Designing a minibinder for a Stenotrophomonas DUF4952 domain

A loop tyrosine stands out on this target, a DUF4952 domain-containing protein from Stenotrophomonas: it rests against the second helix of a 90-residue, three-helix minibinder. The first helix lies across neighbouring strands, and the third reaches loops that include adjacent cysteines. All structures and outcomes here are computed, not measured.

Target sequence: MPPASCCWRPFPAPACLRSRYLRRRWPSGGVQGRTDGLARPDIECQDFLQAMGRKPPGLQYVGCSQDDASYIKPMEAHYRVSGAQAAQVEAYLRETFGMPALRYVCCGWSNGAPYYWRDGPDTVRYQIGMGVESLPYERDEWPRIEAFNVTVEVLRQSP

Starting binder: MSEEERLKDVREYRKKGKKLLRRIRYLLGSPDISPEMLKDILRLFREFSEIYKKAERHKDYSKSREIKDILKNIKEMNEELREEIRELLA

Predicted starting complex, target first:
């Protein structure tokens, strides 16, 4: 437990009233090893989960967008999964990447704070997320939801 | 405009707003913010501000609890983002 020297804003976790510090926290379990900072593999905008051989059944690739004008030069692969299959996809992403479980927080389901993952030192860092903007707030109602979204984002340039 | 159309619009605004906020916060997390990074932060902030402006046009036109909750969440994101930008520029 860190010391309680808190100057937290209204949106942080209840225990410490922290917003800024929590916004910079990374979920545990994502990265093994260390980044050495200098190796950057060539990456084309594509179905990243398929390319790494870690794409669950039921997850439909929609497309990939990129922004070369932005400083961080992001690439974002977009996916969709039916509500009927969403729990299996969530479980896969949790088991394979360590993505946090989805929670209902005002106005939909999401994995919460951004989750970053890499497959070892000197490899690409991915942002992985899953969610939906939907009224049902119970997990057993997920099959009634038409589709959940999954995103996998790669930054080709570190700040 | 129908309540269904309004709900679809505000859900999309929240979705887009969350992505913009995430990208801004990633840049703000850097120990050194270069002029090029600052330019990008401000561009993303302007995009968010347009989303917020569109969302605010729905204020007071619906009694739907879900629409009101979504609009409140977008407003909260805007207030938080404005504070973060103010601190960056201080």

Every mutation is in the binder. Each mutant is built on the running best, initially the starting binder, and replaces it only if predicted to improve on it.

1. Problem: What is the verdict on E36Q/E83D? Solution: Strongly detrimental, by prediction. Binder E36, in helix 2, lies against the target's loop tyrosine, Y71, while E83, in helix 3, has no lasting contact. The mutant cannot be placed reliably on the target. Removing the charge beside Y71 is the likelier cause, but the mutations are not tested separately.

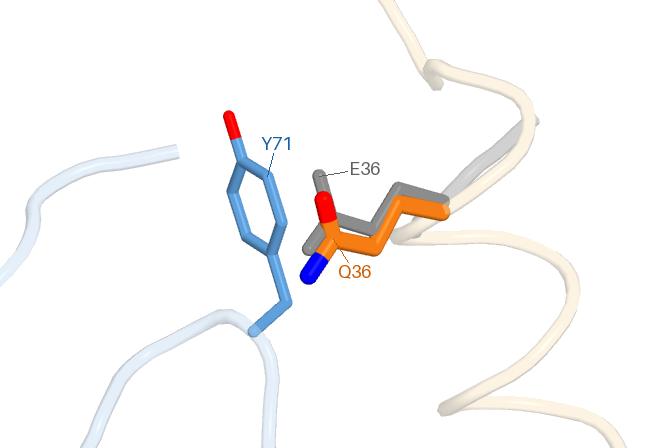
E36Q laid onto the earlier pose beside target Y71, with the old side chain gray, the new one orange and target residues blue. Here and below, any dashes link polar atoms that lie close in one sampled model; the text goes by what most predictions agree on, which may be fewer bonds.

2. Problem: Relative to the running best, is D40S a tighter or a looser binder? Solution: Much looser, the prediction says. Binder D40, in helix 2, nestles against target S70 and Y71, hydrogen bonding to S70 and to the Y71 backbone. With serine, no dependable pose emerges. Shorter and uncharged, it probably cannot stand in for the carboxylate at this loop.

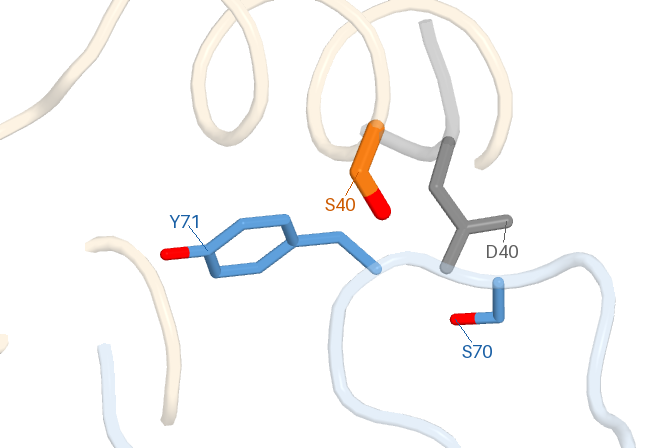
D40S with target S70 and Y71.

3. Problem: Could you check whether E36M gives the target a stronger partner? Solution: No, it is modelled as a far weaker one. Methionine still leans on target Y71, as the glutamate does, but the binder shifts. The contacts do not explain so large a loss. Since the glutamine mutant also fares badly, the negative charge at position 36 may matter.

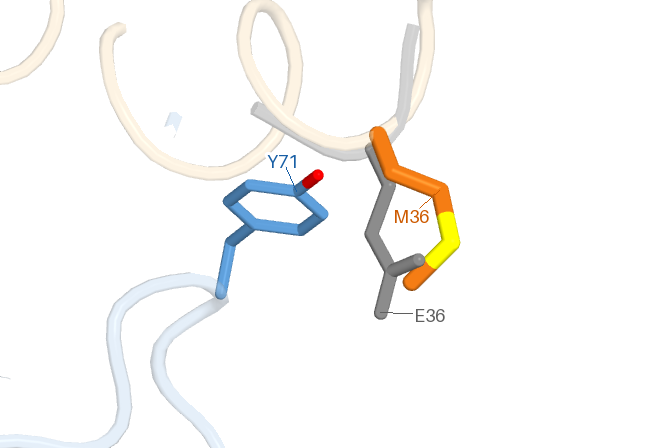
E36M with target Y71.

4. Problem: How would R23F/E84L change the interaction with the target? Solution: It is expected to weaken it greatly. Binder R23, in helix 1, rests on target P74 and forms salt bridges with E76 and E153. Binder E84, in helix 3, makes no regular contact. The mutant has no trustworthy pose. Phenylalanine cannot pair with those acidic residues, a plausible cause, though E84L may contribute.

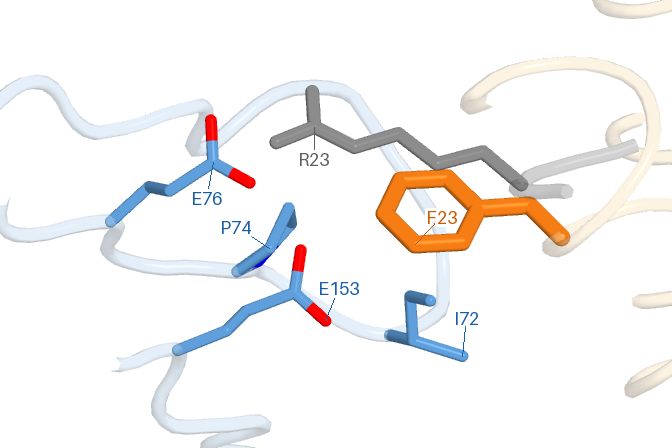
R23F with target I72, P74, E76 and E153.

5. Problem: Is the R23K mutant going to bind the target worse? Solution: Yes, far worse in the prediction. Lysine keeps the positive charge, yet the binder's placement becomes uncertain. Charge alone therefore seems insufficient. Arginine's longer reach and flat guanidinium group may be what lets it lie on target P74 while engaging E76 and E153.

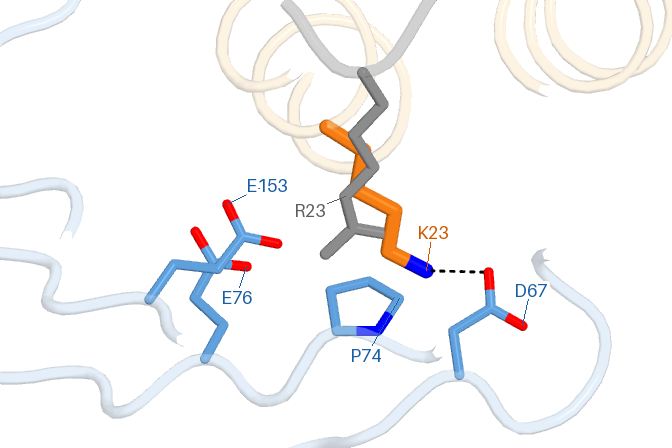
R23K with target D67, P74, E76 and E153.

6. Problem: What is the verdict on R25Y/E84F? Solution: Predicted to be detrimental. Binder position 25, in helix 1, stays out of steady contact as either arginine or tyrosine. The new F84 meets target Y21, outside the main site, and the pose moves. That added aromatic contact brings no net benefit, and the loss cannot be assigned to either mutation.

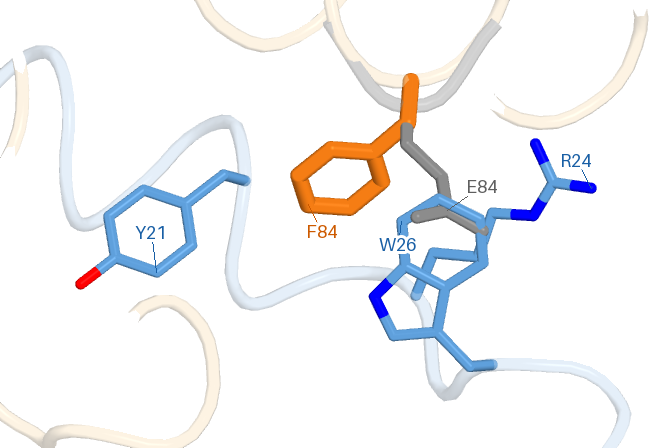
E84F with target Y21, R24 and W26, the old binder laid onto the new pose.

7. Problem: Relative to the running best, is G29E a tighter or a looser binder? Solution: Tighter, as computed, and it becomes the running best. Binder G29, late in helix 1, only grazes target R24, and the glutamate forms no persistent contact, so contacts do not account for the gain. Glutamate may steady the helix better than flexible glycine, or suit the charge of nearby target arginines.

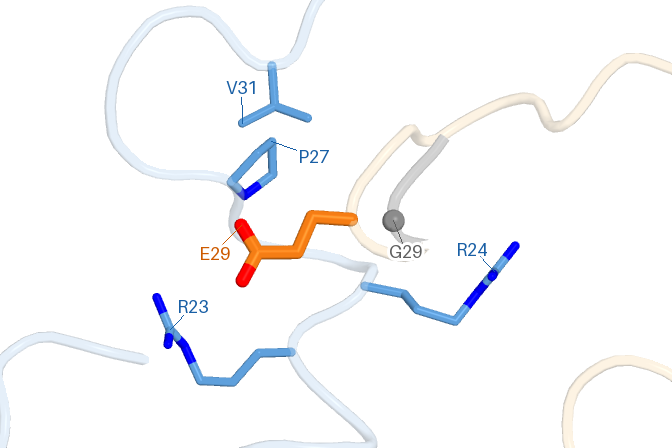
G29E with target R23, R24, P27 and V31.

8. Problem: Could you check whether D40S/E84R gives the target a stronger partner? Solution: No, a much weaker one is predicted. In the running best, binder D40 still hydrogen bonds to target S70 and the Y71 backbone, and E84 now lies against target Y21. The mutant finds no convincing pose. D40S alone does the same to the starting binder, so it is probably enough to explain this result.

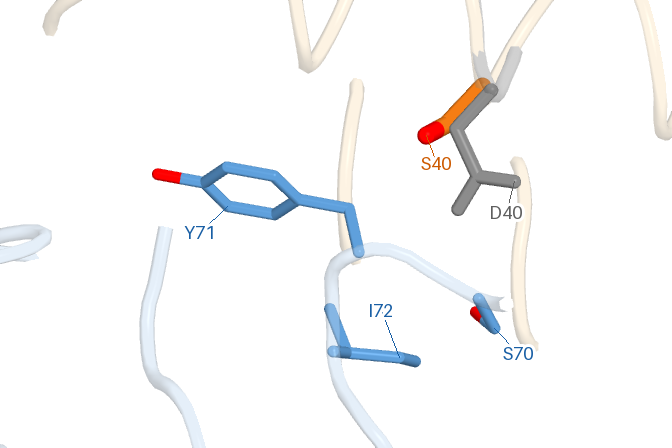
D40S laid onto the earlier pose, with target S70, Y71 and I72.

9. Problem: How would K15Y/L44K change the interaction with the target? Solution: It is predicted to strengthen it, and both mutations are carried forward. Neither original residue holds a steady contact. Now binder Y15, in helix 1, brushes target H78, and K44, in helix 2, hydrogen bonds to target S70. The pose adjusts: binder L27 leaves target I72, and binder D40 gives up its hydrogen bond to S70. A long polar side chain may suit this loop better than leucine, but neither mutation can take the credit alone.

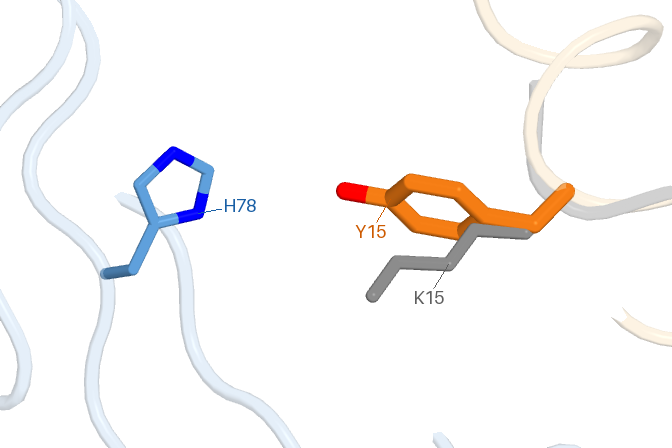
K15Y with target H78.

10. Problem: Is the K39E mutant going to bind the target worse? Solution: No, about equally in the model, so the running best stays. Binder position 39, in helix 2, has no sustained contact with either charge. As the pose shifts, binder Y15 settles against target E133 and binder R22 loses its packing with target Q127, changes that may offset each other.

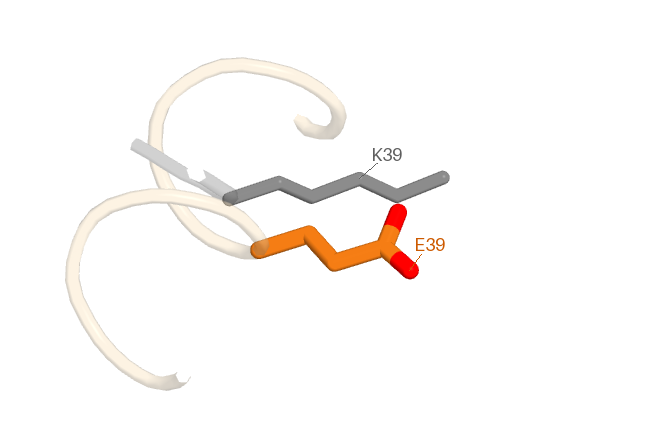
K39E, with no target residue close enough to be drawn.

11. Problem: What is the verdict on L88V? Solution: Neutral, by prediction, and it is not kept. Binder L88 sits near the end of helix 3, and neither it nor the smaller valine engages the target consistently. The binder moves, but this side chain appears to contribute little.

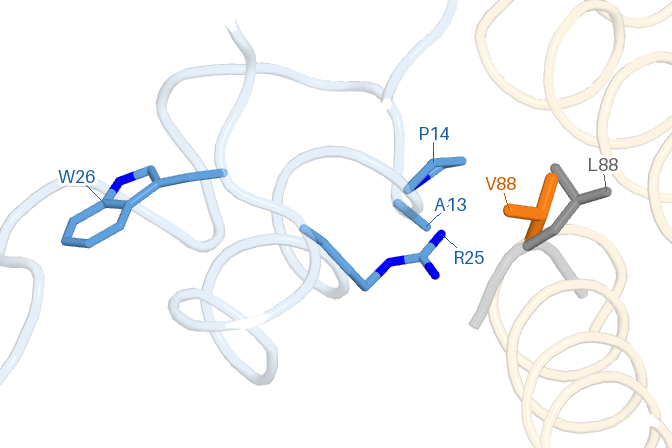
L88V with target A13, P14, R25 and W26.

12. Problem: Relative to the running best, is L88S a tighter or a looser binder? Solution: Neither; its predicted affinity is about the same, and leucine stays. Serine also makes no lasting contact, and the pose shifts again. Together with the valine result, this suggests that position 88 needs neither bulk nor hydrophobicity.

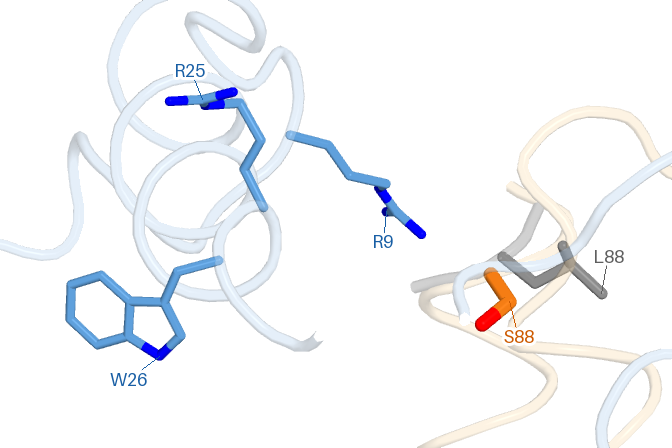
L88S with target R9, R25 and W26.

13. Problem: Could you check whether R11K/I33R gives the target a stronger partner? Solution: No, it is computed to be a weaker one. Binder K11, in helix 1, preserves the arginine's packing against target E133 and its hydrogen bond to that residue's backbone. Position 33, in the binder loop after helix 1, has no steady contact before or after. The contacts leave the loss unexplained, and either mutation could be responsible.

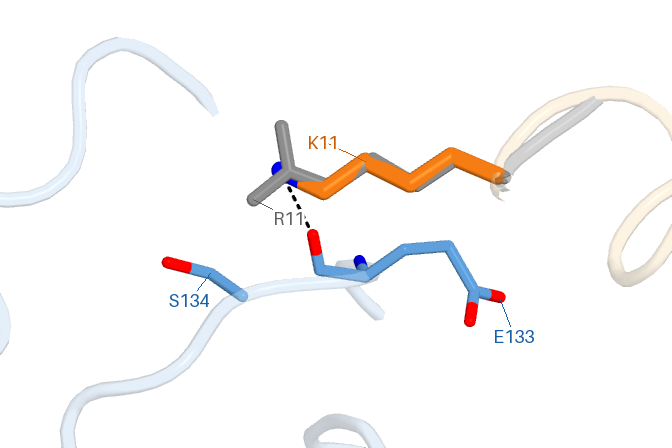
R11K with target E133 and S134.

14. Problem: How would S34D change the interaction with the target? Solution: The prediction is that it likely would not, so it is not adopted. Binder S34, in the loop before helix 2, only skims target Y71. Aspartate makes a hydrogen bond to that tyrosine, and the pose shifts. At the rim of the site, such a bond may merely replace one made with water.

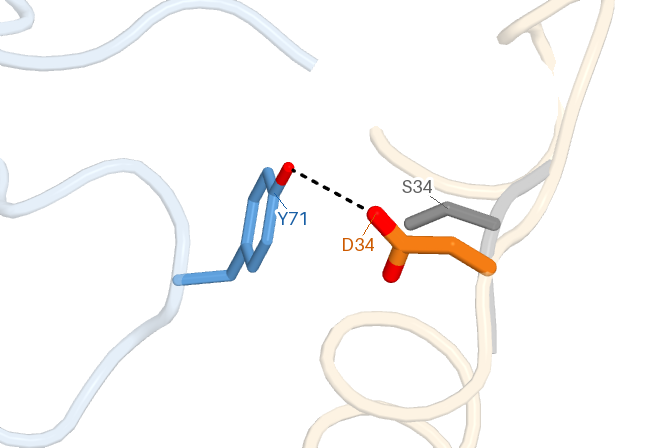
S34D with target Y71.

15. Problem: Is the R11S/R22H mutant going to bind the target worse? Solution: Yes, it is predicted to bind far worse. Binder R22, in helix 1, forms salt bridges with target E76 and E153, hydrogen bonds to Q127, and lies against P114 and Q127. Histidine keeps only the P114 contact. Binder S11 hardly reaches target E133, which R11 holds by packing and a backbone hydrogen bond. The pose moves, and binder K18 loses its salt bridge to E133. The shorter, largely uncharged replacements probably leave this acidic surface unsatisfied, though their shares cannot be separated.

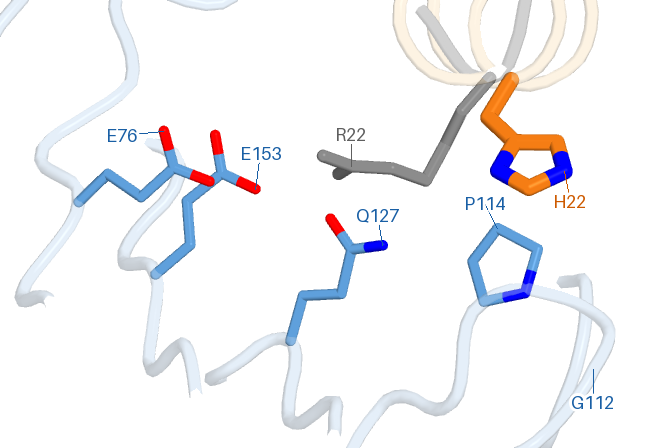
R22H with target E76, G112, P114, Q127 and E153.

16. Problem: What is the verdict on D40L? Solution: Severely detrimental, as modelled. In the running best, binder D40 still sits against target S70 and Y71 and hydrogen bonds to the Y71 backbone. Leucine has a similar branched shape but cannot make that bond, and the mutant has no reliable pose. With serine also failing, the position seems to need a carboxylate of suitable reach.

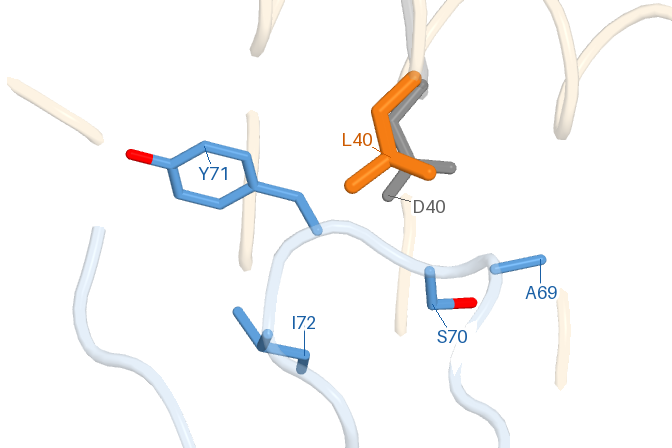
D40L laid onto the earlier pose, with target A69, S70, Y71 and I72.

The best design overall is the starting binder with K15Y/G29E/L44K. It is predicted to bind better than the start, and its interface is modelled with confidence.

Final binder: MSEEERLKDVREYRYKGKKLLRRIRYLLESPDISPEMLKDILRKFREFSEIYKKAERHKDYSKSREIKDILKNIKEMNEELREEIRELLA

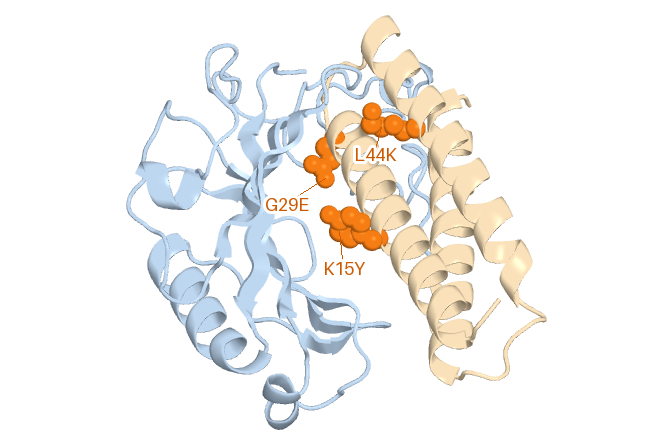
The final complex, with the target pale blue, the binder pale orange and the side chains of K15Y/G29E/L44K as orange spheres.

The predictions favor a basic face on helix 1, set against target E76, E133 and E153. Binder position 23 needs arginine, with even lysine falling short. Arginines at 11 and 22 are also worth keeping, although they are changed only in paired mutations. Binder R14, K18 and K19 add further salt bridges.

At the target's S70 and Y71 loop, the predictions favor aspartate at binder position 40 and glutamate at 36. Lysine at 44 is favored together with tyrosine at 15, and glutamate is preferred to glycine at 29 despite having no steady contact.

Other modelled contacts go untested. Binder Y26 lies among target I72, Y116, L155 and P159, binder M37 meets Y71 and P159, and binder I70 and N73 rest on target C107 and C106.

The changes to avoid are those that shorten or neutralize the interface arginines, or remove the acidic groups beside target Y71. The mutations tried at binder positions 34, 39 and 88 make little predicted difference, and a new contact at the edge of the site does not by itself make a better design.